Researcher: The target is a YqcC-like domain-containing protein from Shewanella, possibly just one domain of it, and the binder is a 75-residue minibinder.

Target sequence: MISYSDLAFILSFMFMLYLASHNYLIKLEQLLKEFQLWSDTSPPVSALTSTAPFSCDVMAFEQWLQFIFIPKMTELVVQRQPLPTNMALAPMAEHVWQGMHYGDVLIAQLQQFDTLLSQR

Starting design: MLIDLAQFNIFFWAYLFANVDTEEEALEYMDKYFEKYGDKVSEETLEKYREYFSKNKPFFRFPFKKRRKEKEEEQ

This is the structural model for those sequences.
């Protein structure tokens, strides 16, 4: 049976999760812009319906982050909808950005986000 | 509330890449995920997932090619 104090703790933890997730999404956008990976041109609508992982058949990894991941995750956060309970973006980032001067910063940011979402 | 294609795609691959290491595990996960959430997308969409999965084994952890700076010189 859940007590009132347990319920209050659970609700505060969930609220903190959404705030932290939102901050990570804002920071990710800022970093993508800082490193000139943020595109001014949207992909065609058909690309937004890809079933491949990271839409890898139709866009680059950073385009997937910009046009699919960030908008959808931000929507879920703002609406307090369930977030993924498991995430592994950092391995893909390591693969794609190996050797790039901006890679370590972006990989570290995505690793922290992976860790946040994969707790529990 | 509403599960759209982006959400379905993100959640499906997020769990699979984070937790699934073998083809047998991946097939089991896909079956369970489709049973639980498959009503939220069209049958045509589910078939596209099945087709992608069958053509690209569970070890497609790196579906993107590496950046092509120096790697293309190495033959």
């Amino acid at each position: 049976m859940i007590s009132y104090s347990d319920l209050a703790f659970i609700l505060s933890f969930m609220f903190m999760l959404y705030l932290a997730s939102h901050n990570y999404l804002i920071k990710l956008e800022q970093l993508l812009k800082e490193f000139q990976l943020w595109s001014d041109t949207s992909p065609p609508v058909s690309a937004l319906t890809s079933t491949a992982p990271f839409s890898c058949d139709v866009m680059a990894f950073e385009q997937w982050l910009q046009f699919i991941f960030i908008p959808k995750m931000t929507e879920l956060v703002v609406q307090r909808q369930p977030l993924p309970t498991n995430m592994a973006l950092a391995p893909m980032a390591e693969h794609v950005w190996q050797g790039m001067h901006y890679g370590d910063v972006l990989i570290a940011q995505l690793q922290q986000f992976d860790t946040l979402l994969s707790q529990r | 509330m509403l599960i759209d294609l982006a959400q379905f795609n993100i959640f499906f691959w997020a769990y699979l890449f984070a937790n699934v290491d073998t083809e047998e595990e991946a097939l089991e996960y896909m079956d369970k995920y489709f049973e639980k959430y498959g009503d939220k997308v069209s049958e045509e969409t589910l078939e596209k997932y099945r087709e992608y999965f069958s053509k690209n084994k569970p070890f497609f952890r790196f579906p993107f090619k590496k950046r092509r700076k120096e790697k293309e010189e190495e033959q």

How does the design sit?

Modeller: Every structure and every effect on binding here is computed by prediction, and none is measured. The binder's first helix lays Ile10 against the target's Ile68, Phe69 and Lys72, and Phe11 against Leu76 and Pro82 to Pro84. Binder residues Asn9, Trp13 and Phe17 meet the target loop from Thr51 to Phe54. The third helix also touches that loop and extends to the target's Met92, His95 and Met100. This design is our initial reference.

Researcher: What about p.Tyr15Gln with p.Ala18Pro? Tyr15 rests on the target's Asn86, and Ala18 grazes Asn86 to Ala88.

Modeller: The mutant scores far below the reference and has no reliable pose. Proline lacks the backbone NH that a helix needs, so it may distort the first helix, though neither change is isolated.

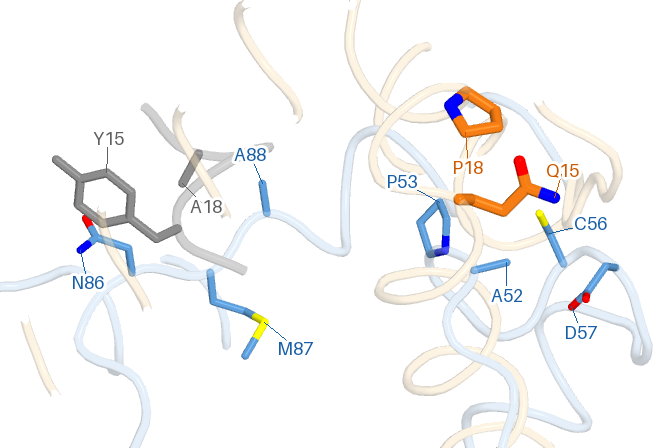
The changes p.Tyr15Gln and p.Ala18Pro, overlaid on the earlier pose with target Pro53 and Asn86 to Ala88; old side chains are gray, new ones orange and target residues blue. The close-ups each come from a single predicted structure, whose polar contacts are dashed; only those that persist from model to model count as bonds in the text.

Researcher: And p.Phe11Tyr, p.Tyr15Phe and p.Phe17Leu? The old residues touch the target's Leu76 patch, Asn86, and Pro53 and Phe54, respectively.

Modeller: This ranks far worse, with no dependable placement. A hydroxyl may suit the nonpolar patch poorly, or leucine may cover Pro53 and Phe54 less well than a ring.

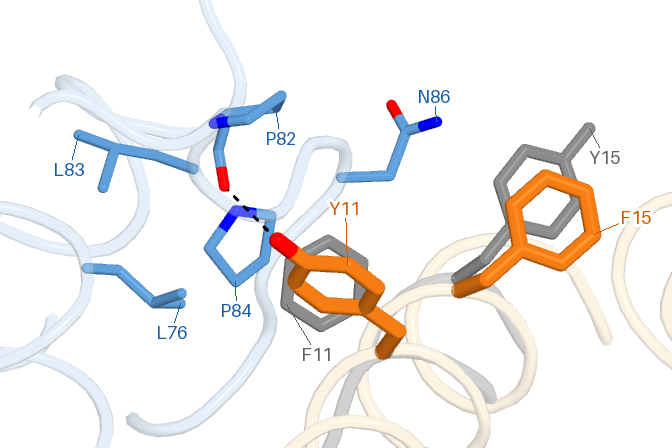
The changes p.Phe11Tyr and p.Tyr15Phe, with target Leu76, Pro82 to Pro84 and Asn86.

Researcher: Binder Asn19 hydrogen-bonds to the target's Asn86. What does p.Asn19Trp do?

Modeller: It underperforms badly in silico, and the docking becomes uncertain. A bulky indole may be hard to accommodate at this polar edge.

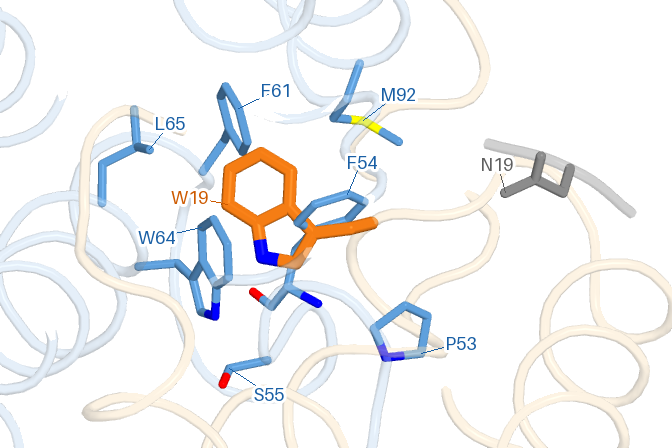
The change p.Asn19Trp, overlaid on the earlier pose with target Pro53, Phe54 and Trp64.

Researcher: Take p.Phe11Ser, p.Tyr49Met and p.Arg67Lys. Phe11 covers the target's Leu76 patch, Tyr49 touches Thr51, and Arg67 pairs with Glu62 while contacting Val96 and Met100.

Modeller: A much weaker binder is expected, without a trustworthy pose. Small, polar serine would probably leave the patch uncovered, although the other changes may contribute.

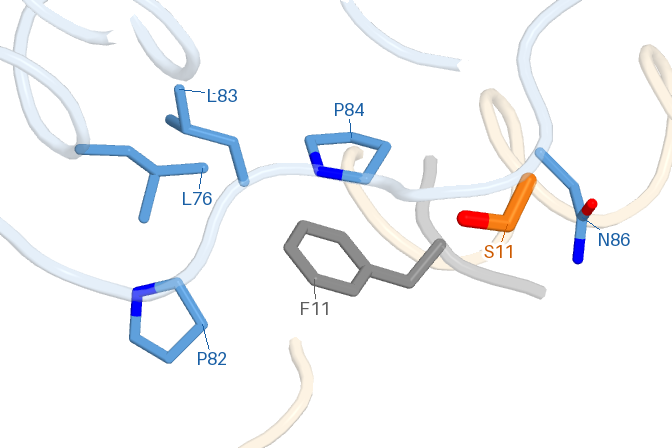
The change p.Phe11Ser, with target Leu76, Pro82 to Pro84 and Asn86.

Researcher: What of p.Phe11Leu at that patch, with p.Phe62Arg, where the ring lies on the target's Met92 and His95?

Modeller: The pair scores far below the reference, and no pose is convincing. Losing both aromatic contacts at once may be too costly for this design.

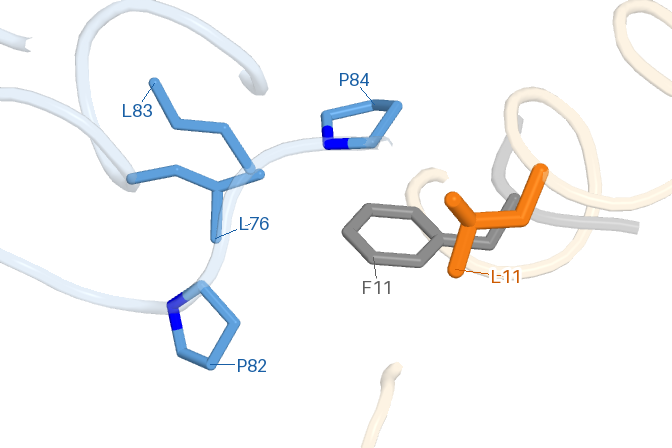
The change p.Phe11Leu, with target Leu76 and Pro82 to Pro84.

Researcher: Binder Asp4 forms a salt bridge with the target's Lys72 but sits near the like-charged Glu75. How does p.Asp4Tyr fare?

Modeller: Far worse in rank, with no settled pose. The salt bridge probably matters more than any repulsion from Glu75.

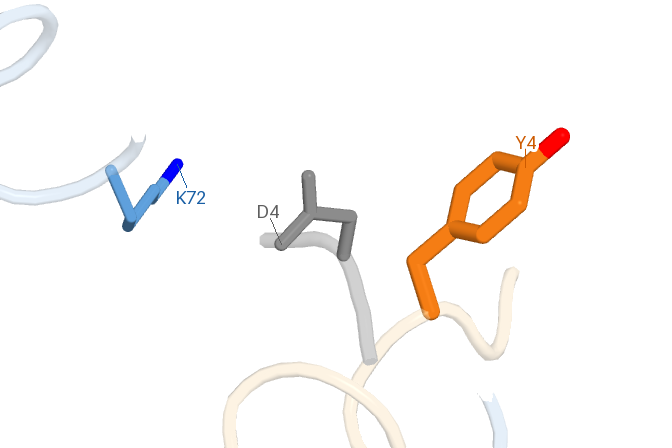
The change p.Asp4Tyr, with target Lys72.

Researcher: Then p.Pro63Ile? That proline sits against the target's Cys56 and Met92.

Modeller: This mutant outperforms the reference in silico and replaces it. The pose shifts, and Ile63 makes no consistent target contact. Binder Tyr15 leaves Asn86, and Phe62 leaves Met92 and His95. These contacts don't explain the gain, but removing a proline may let the third helix settle differently.

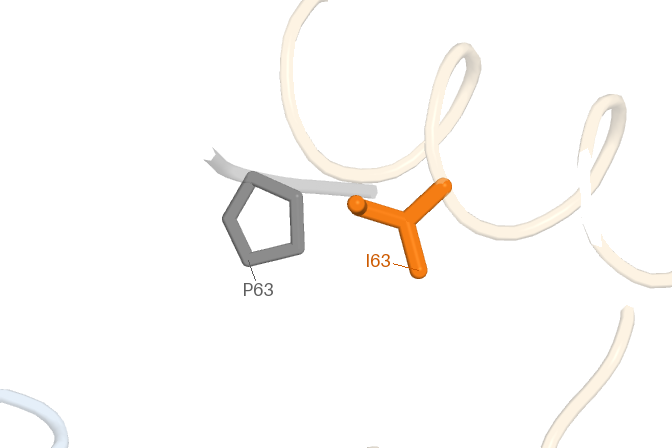
The change p.Pro63Ile, with the old binder overlaid on the new pose and no target residue near enough to draw.

Researcher: Consider p.Ala14Gly and p.Tyr52Phe. Ala14 contacts the target's Met87, while Tyr52 lies on Ala52 and Pro53.

Modeller: They rank level with the reference, which stays. Gly14 only brushes Asn86 to Ala88, and Phe52 keeps its partners and adds Cys56. Binder Tyr15 regains Asn86, Ala18 meets Met87, and Lys66 pairs with Glu94. The hydroxyl at 52 looks dispensable.

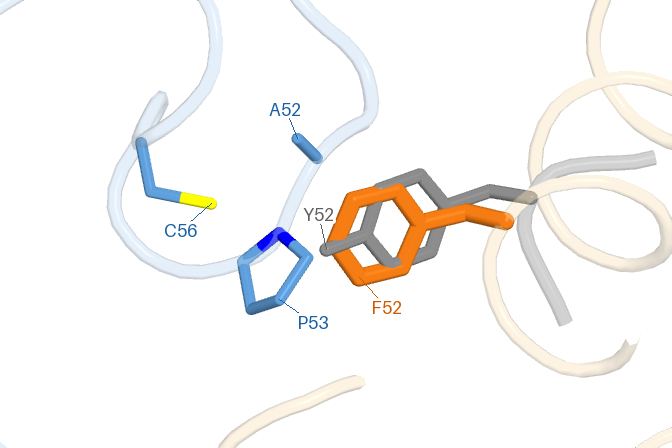
The change p.Tyr52Phe, with target Ala52, Pro53 and Cys56.

Researcher: How about p.Arg67Met and p.Glu70Lys? Neither old residue has a lasting target contact in the current pose.

Modeller: The mutant scores far above the reference and takes its place. The pose moves again: Met67 lies against the target's Asn86 and Ala88, while Lys70 skims Gln111, Asp114, Thr115 and Ser118. Binder Ile10 exchanges Phe69 for Pro84 and Met87, Phe17 reaches Ala88, and Asn9 loses its bond to Thr51. Uncharged methionine may nestle more easily than arginine, and lysine may suit the nearby acid, but their effects can't be separated.

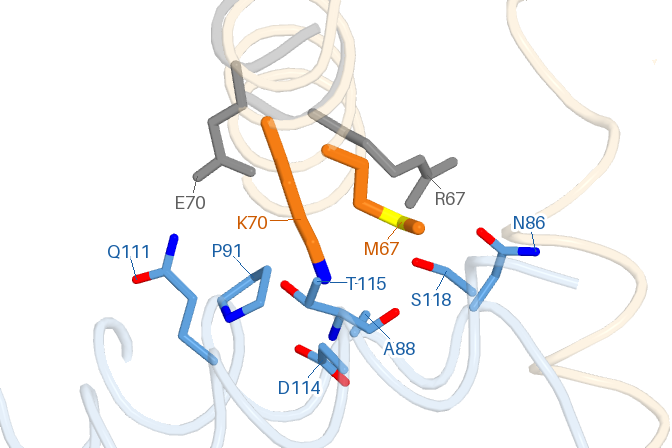
The changes p.Arg67Met and p.Glu70Lys, with the old binder overlaid on the new pose and target Asn86, Ala88, Gln111 and Asp114.

Researcher: And p.Asn19Glu with p.Lys66Arg? Asn19 now has no regular partner, while Lys66 touches the target's Pro91 and forms a salt bridge with Glu94.

Modeller: Predicted binding is about the same, so neither is kept. Glu19 finds no partner, and binder Tyr15 picks up Thr85. Arg66 retains Pro91 and the salt bridge, suggesting that either positive side chain serves.

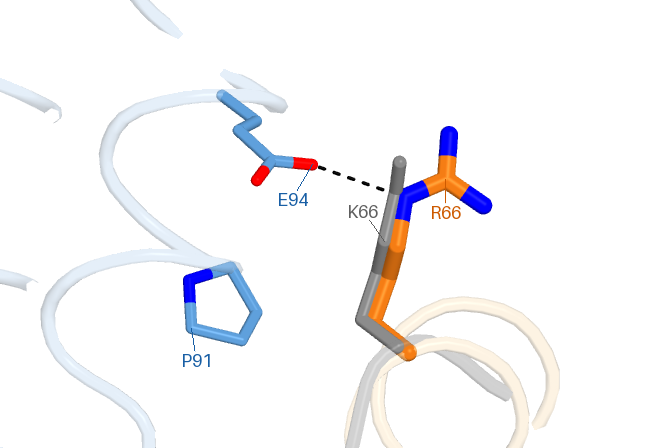
The change p.Lys66Arg, with target Pro91 and Glu94.

Researcher: What if p.Asn19Glu, at that unpartnered position, comes with p.Ala14Gly? Ala14 now only grazes the target's Pro84 to Met87.

Modeller: That ranks far worse. Gly14 brushes Asn86 and Met87, and Glu19 remains free. Binder Ile10 trades Pro84 for Phe69, and Asn9 regains Thr51. The contacts offer little explanation, and both changes appear in earlier neutral mutants, so context probably matters.

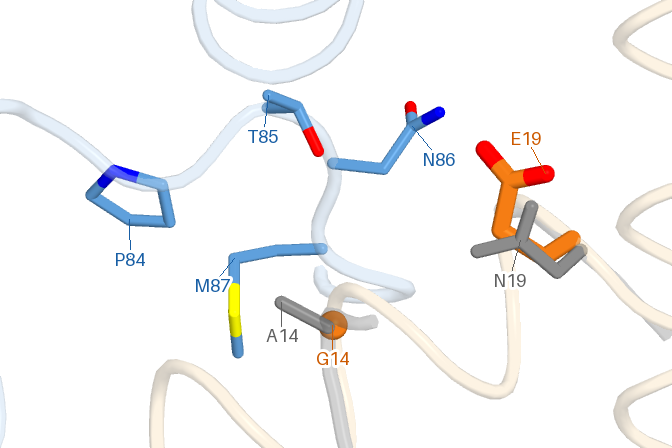
The changes p.Ala14Gly and p.Asn19Glu, with target Pro84 to Met87.

Researcher: Binder Tyr49 leans on the target's Thr51. What happens with p.Tyr49Phe?

Modeller: It scores on a par with the reference and isn't adopted. Phe49 keeps Thr51, binder Lys48 gains a backbone hydrogen bond to that residue, and Tyr52 reaches Cys56. The ring seems sufficient without its hydroxyl.

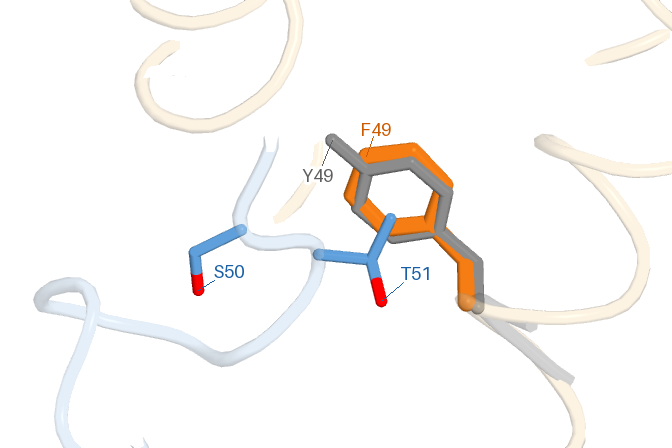
The change p.Tyr49Phe, with target Ser50 and Thr51.

Researcher: Now p.Asn9Val and p.Phe62Tyr. Asn9 hydrogen-bonds to the target backbone at Ser50 and Ala52, and Phe62 touches His95.

Modeller: The mutant is expected to bind much more weakly, and its placement is unreliable. Valine's side chain cannot make those hydrogen bonds, a plausible cause, though Tyr62 may share the blame.

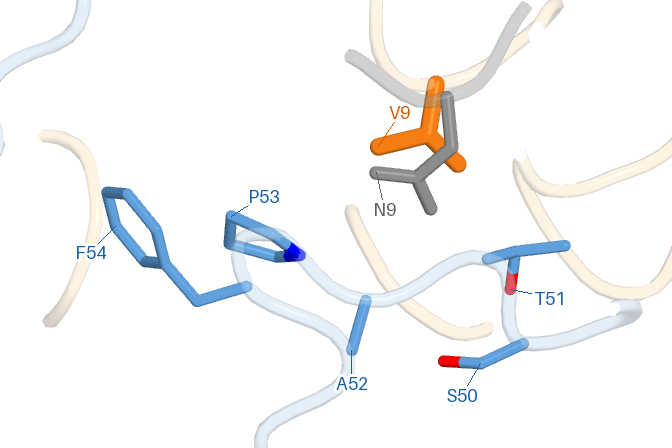
The change p.Asn9Val, overlaid on the earlier pose with target Ser50 to Phe54.

Researcher: What about p.Ile10Lys and p.Phe11His? Ile10 contacts the target's Trp64, Lys72, Pro84 and Met87, and Phe11 still covers the Leu76 patch.

Modeller: In silico they underperform severely, leaving no credible pose. Both put polar groups on a largely hydrophobic surface, and Lys10 may also repel Lys72.

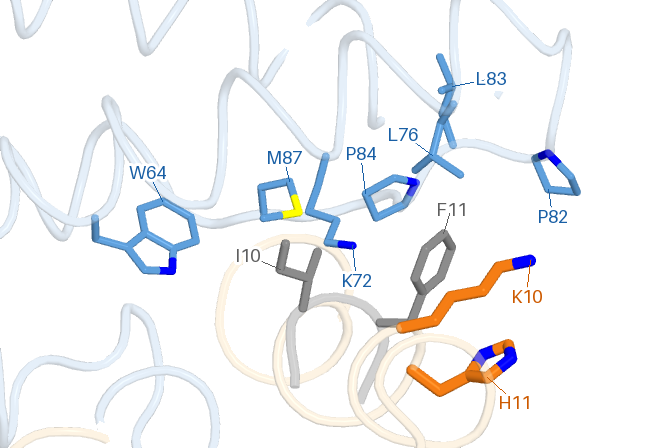
The changes p.Ile10Lys and p.Phe11His, overlaid on the earlier pose with target Trp64, Lys72, Leu76 and Pro84.

Researcher: Take p.Ala14Gly, p.Tyr15Gly and p.Phe62Lys. Ala14 skims the target's Pro84 to Met87, Tyr15 has no stable contact, and Phe62 rests on His95.

Modeller: This ranks better and becomes the reference. Gly14 makes a backbone-to-backbone hydrogen bond with the target's Ala88, Gly15 brushes Asn86, and Lys62 keeps His95. Binder Asn9 and Trp13 gain Phe54, Ile10 returns to Phe69 from Pro84 and Met87, and Phe17 leaves Ala88. Trimming both side chains may let the helix approach more closely, but the gain belongs to the whole combination.

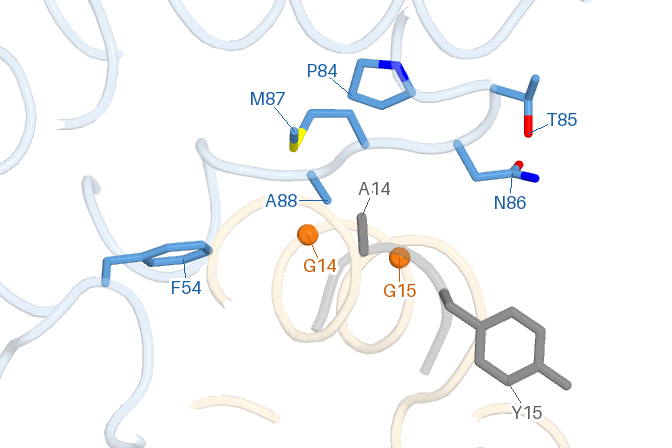
The changes p.Ala14Gly and p.Tyr15Gly, with target Phe54 and Pro84 to Ala88.

Researcher: And p.Tyr52Ile, p.Phe59Tyr and p.Phe60Tyr? Tyr52 lies on the target's Ala52 and Pro53, Phe59 on Met92 and His95, and Phe60 on Pro53.

Modeller: They score far below the reference, with the docking left in doubt. Isoleucine removes a flat ring from beside Pro53, and the added hydroxyls may be awkward to bury.

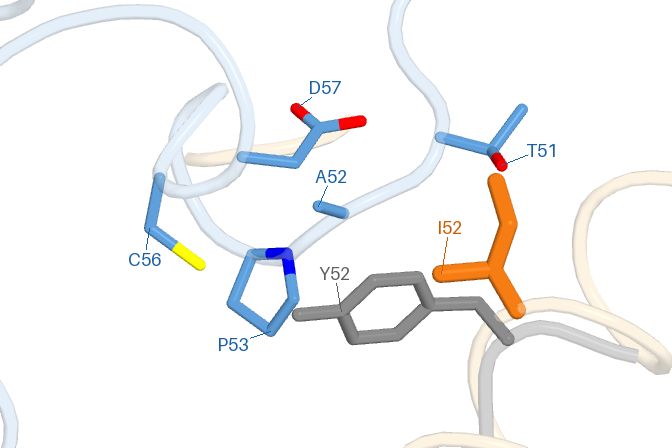
The change p.Tyr52Ile, overlaid on the earlier pose with target Thr51 to Pro53, Cys56 and Asp57.

Researcher: How do p.Lys48Val, p.Lys62Gln and p.Lys66Trp compare? Lys48 touches the target's Thr51 and makes a backbone hydrogen bond with it, Lys62 contacts His95, and Lys66 hydrogen-bonds to Gln98.

Modeller: Expected binding is much weaker. Each new residue still touches the same partner, and binder Asn9 gains a bond to Thr51, but the hydrogen bonds at 48 and 66 disappear. That loss, or removing so much positive charge, could be responsible.

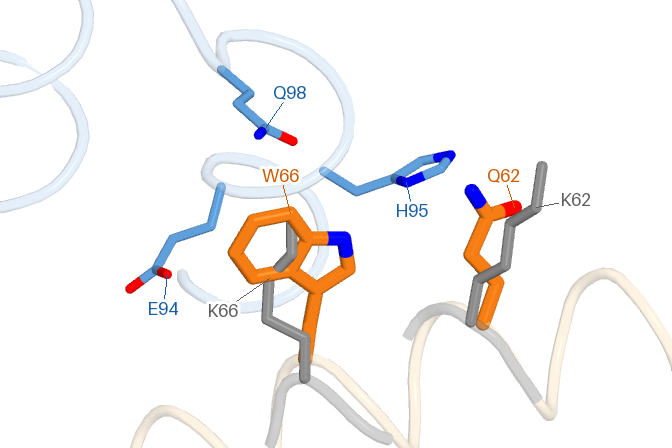
The changes p.Lys66Trp and p.Lys62Gln, with target Glu94, His95 and Gln98.

Researcher: What of p.Ile10Met, p.Phe11Leu and p.Tyr49Phe? Ile10 meets the target's Trp64, Phe69 and Lys72, Phe11 meets Leu76, Leu83 and Pro84, and Tyr49 meets Thr51.

Modeller: The mutant ranks about equal, so the reference stands. Met10 swaps Lys72 for Met87, Leu11 keeps only Pro84, and Phe49 holds Thr51. Binder Phe17 gains Pro91, Ala18 moves from Asn86 to Ala88, Asn19 bonds to Asn86, and Ile63 loses Met92. Staying hydrophobic, with some repacking, apparently suffices here.

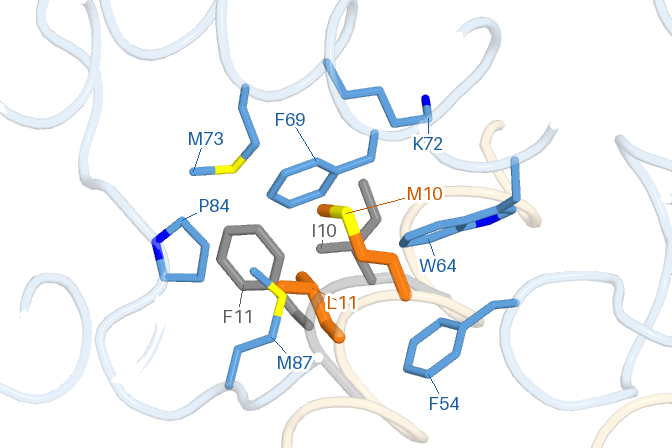
The changes p.Ile10Met and p.Phe11Leu, with target Trp64, Phe69, Lys72, Pro84 and Met87.

Researcher: Which design is best overall?

Modeller: The one carrying p.Ala14Gly, p.Tyr15Gly, p.Phe62Lys, p.Pro63Ile, p.Arg67Met and p.Glu70Lys. It ranks far better than the start, and its interface is predicted with confidence. Binder Ile63 now contacts the target's Pro91, Met92 and His95, Met67 lies on Pro91, and Lys70 forms a salt bridge with Glu94.

Final design: MLIDLAQFNIFFWGGLFANVDTEEEALEYMDKYFEKYGDKVSEETLEKYREYFSKNKPFFRKIFKKMRKKKEEEQ

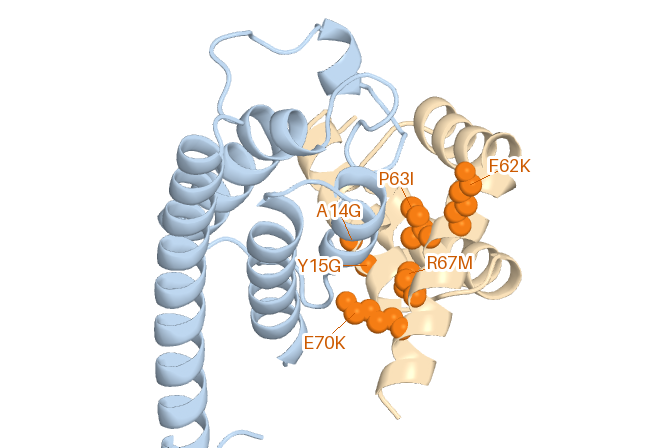
The whole final complex, with the target pale blue, the binder pale orange and side chains that differ from the start as orange spheres.

Researcher: So what does this target want from a binder?

Modeller: The predictions favor hydrophobic residues at binder positions 10 and 11, facing the target's Trp64, Phe69, Leu76 and Pro84, with Asp4 pairing with Lys72. For the target's loop from Ser50 to Phe54, they favor Asn9 and Trp13 bonding to its backbone, and rings at binder positions 13, 17, 49, 52 and 60 covering it.

Glycines at binder positions 14 and 15 suit the target's Asn86 to Ala88, at least alongside Lys62. Around its Pro91 to Gln98, the preferred binder offers nonpolar Phe59, Ile63 and Met67, with lysines at 62, 66 and 70.

The predictions disfavor proline at binder positions 18 and 63, polar residues at 10 and 11, tryptophan at 19, and losing the polar contacts of Asp4 or Asn9. Much of this rests on combined changes, so each preference may depend on its neighbors.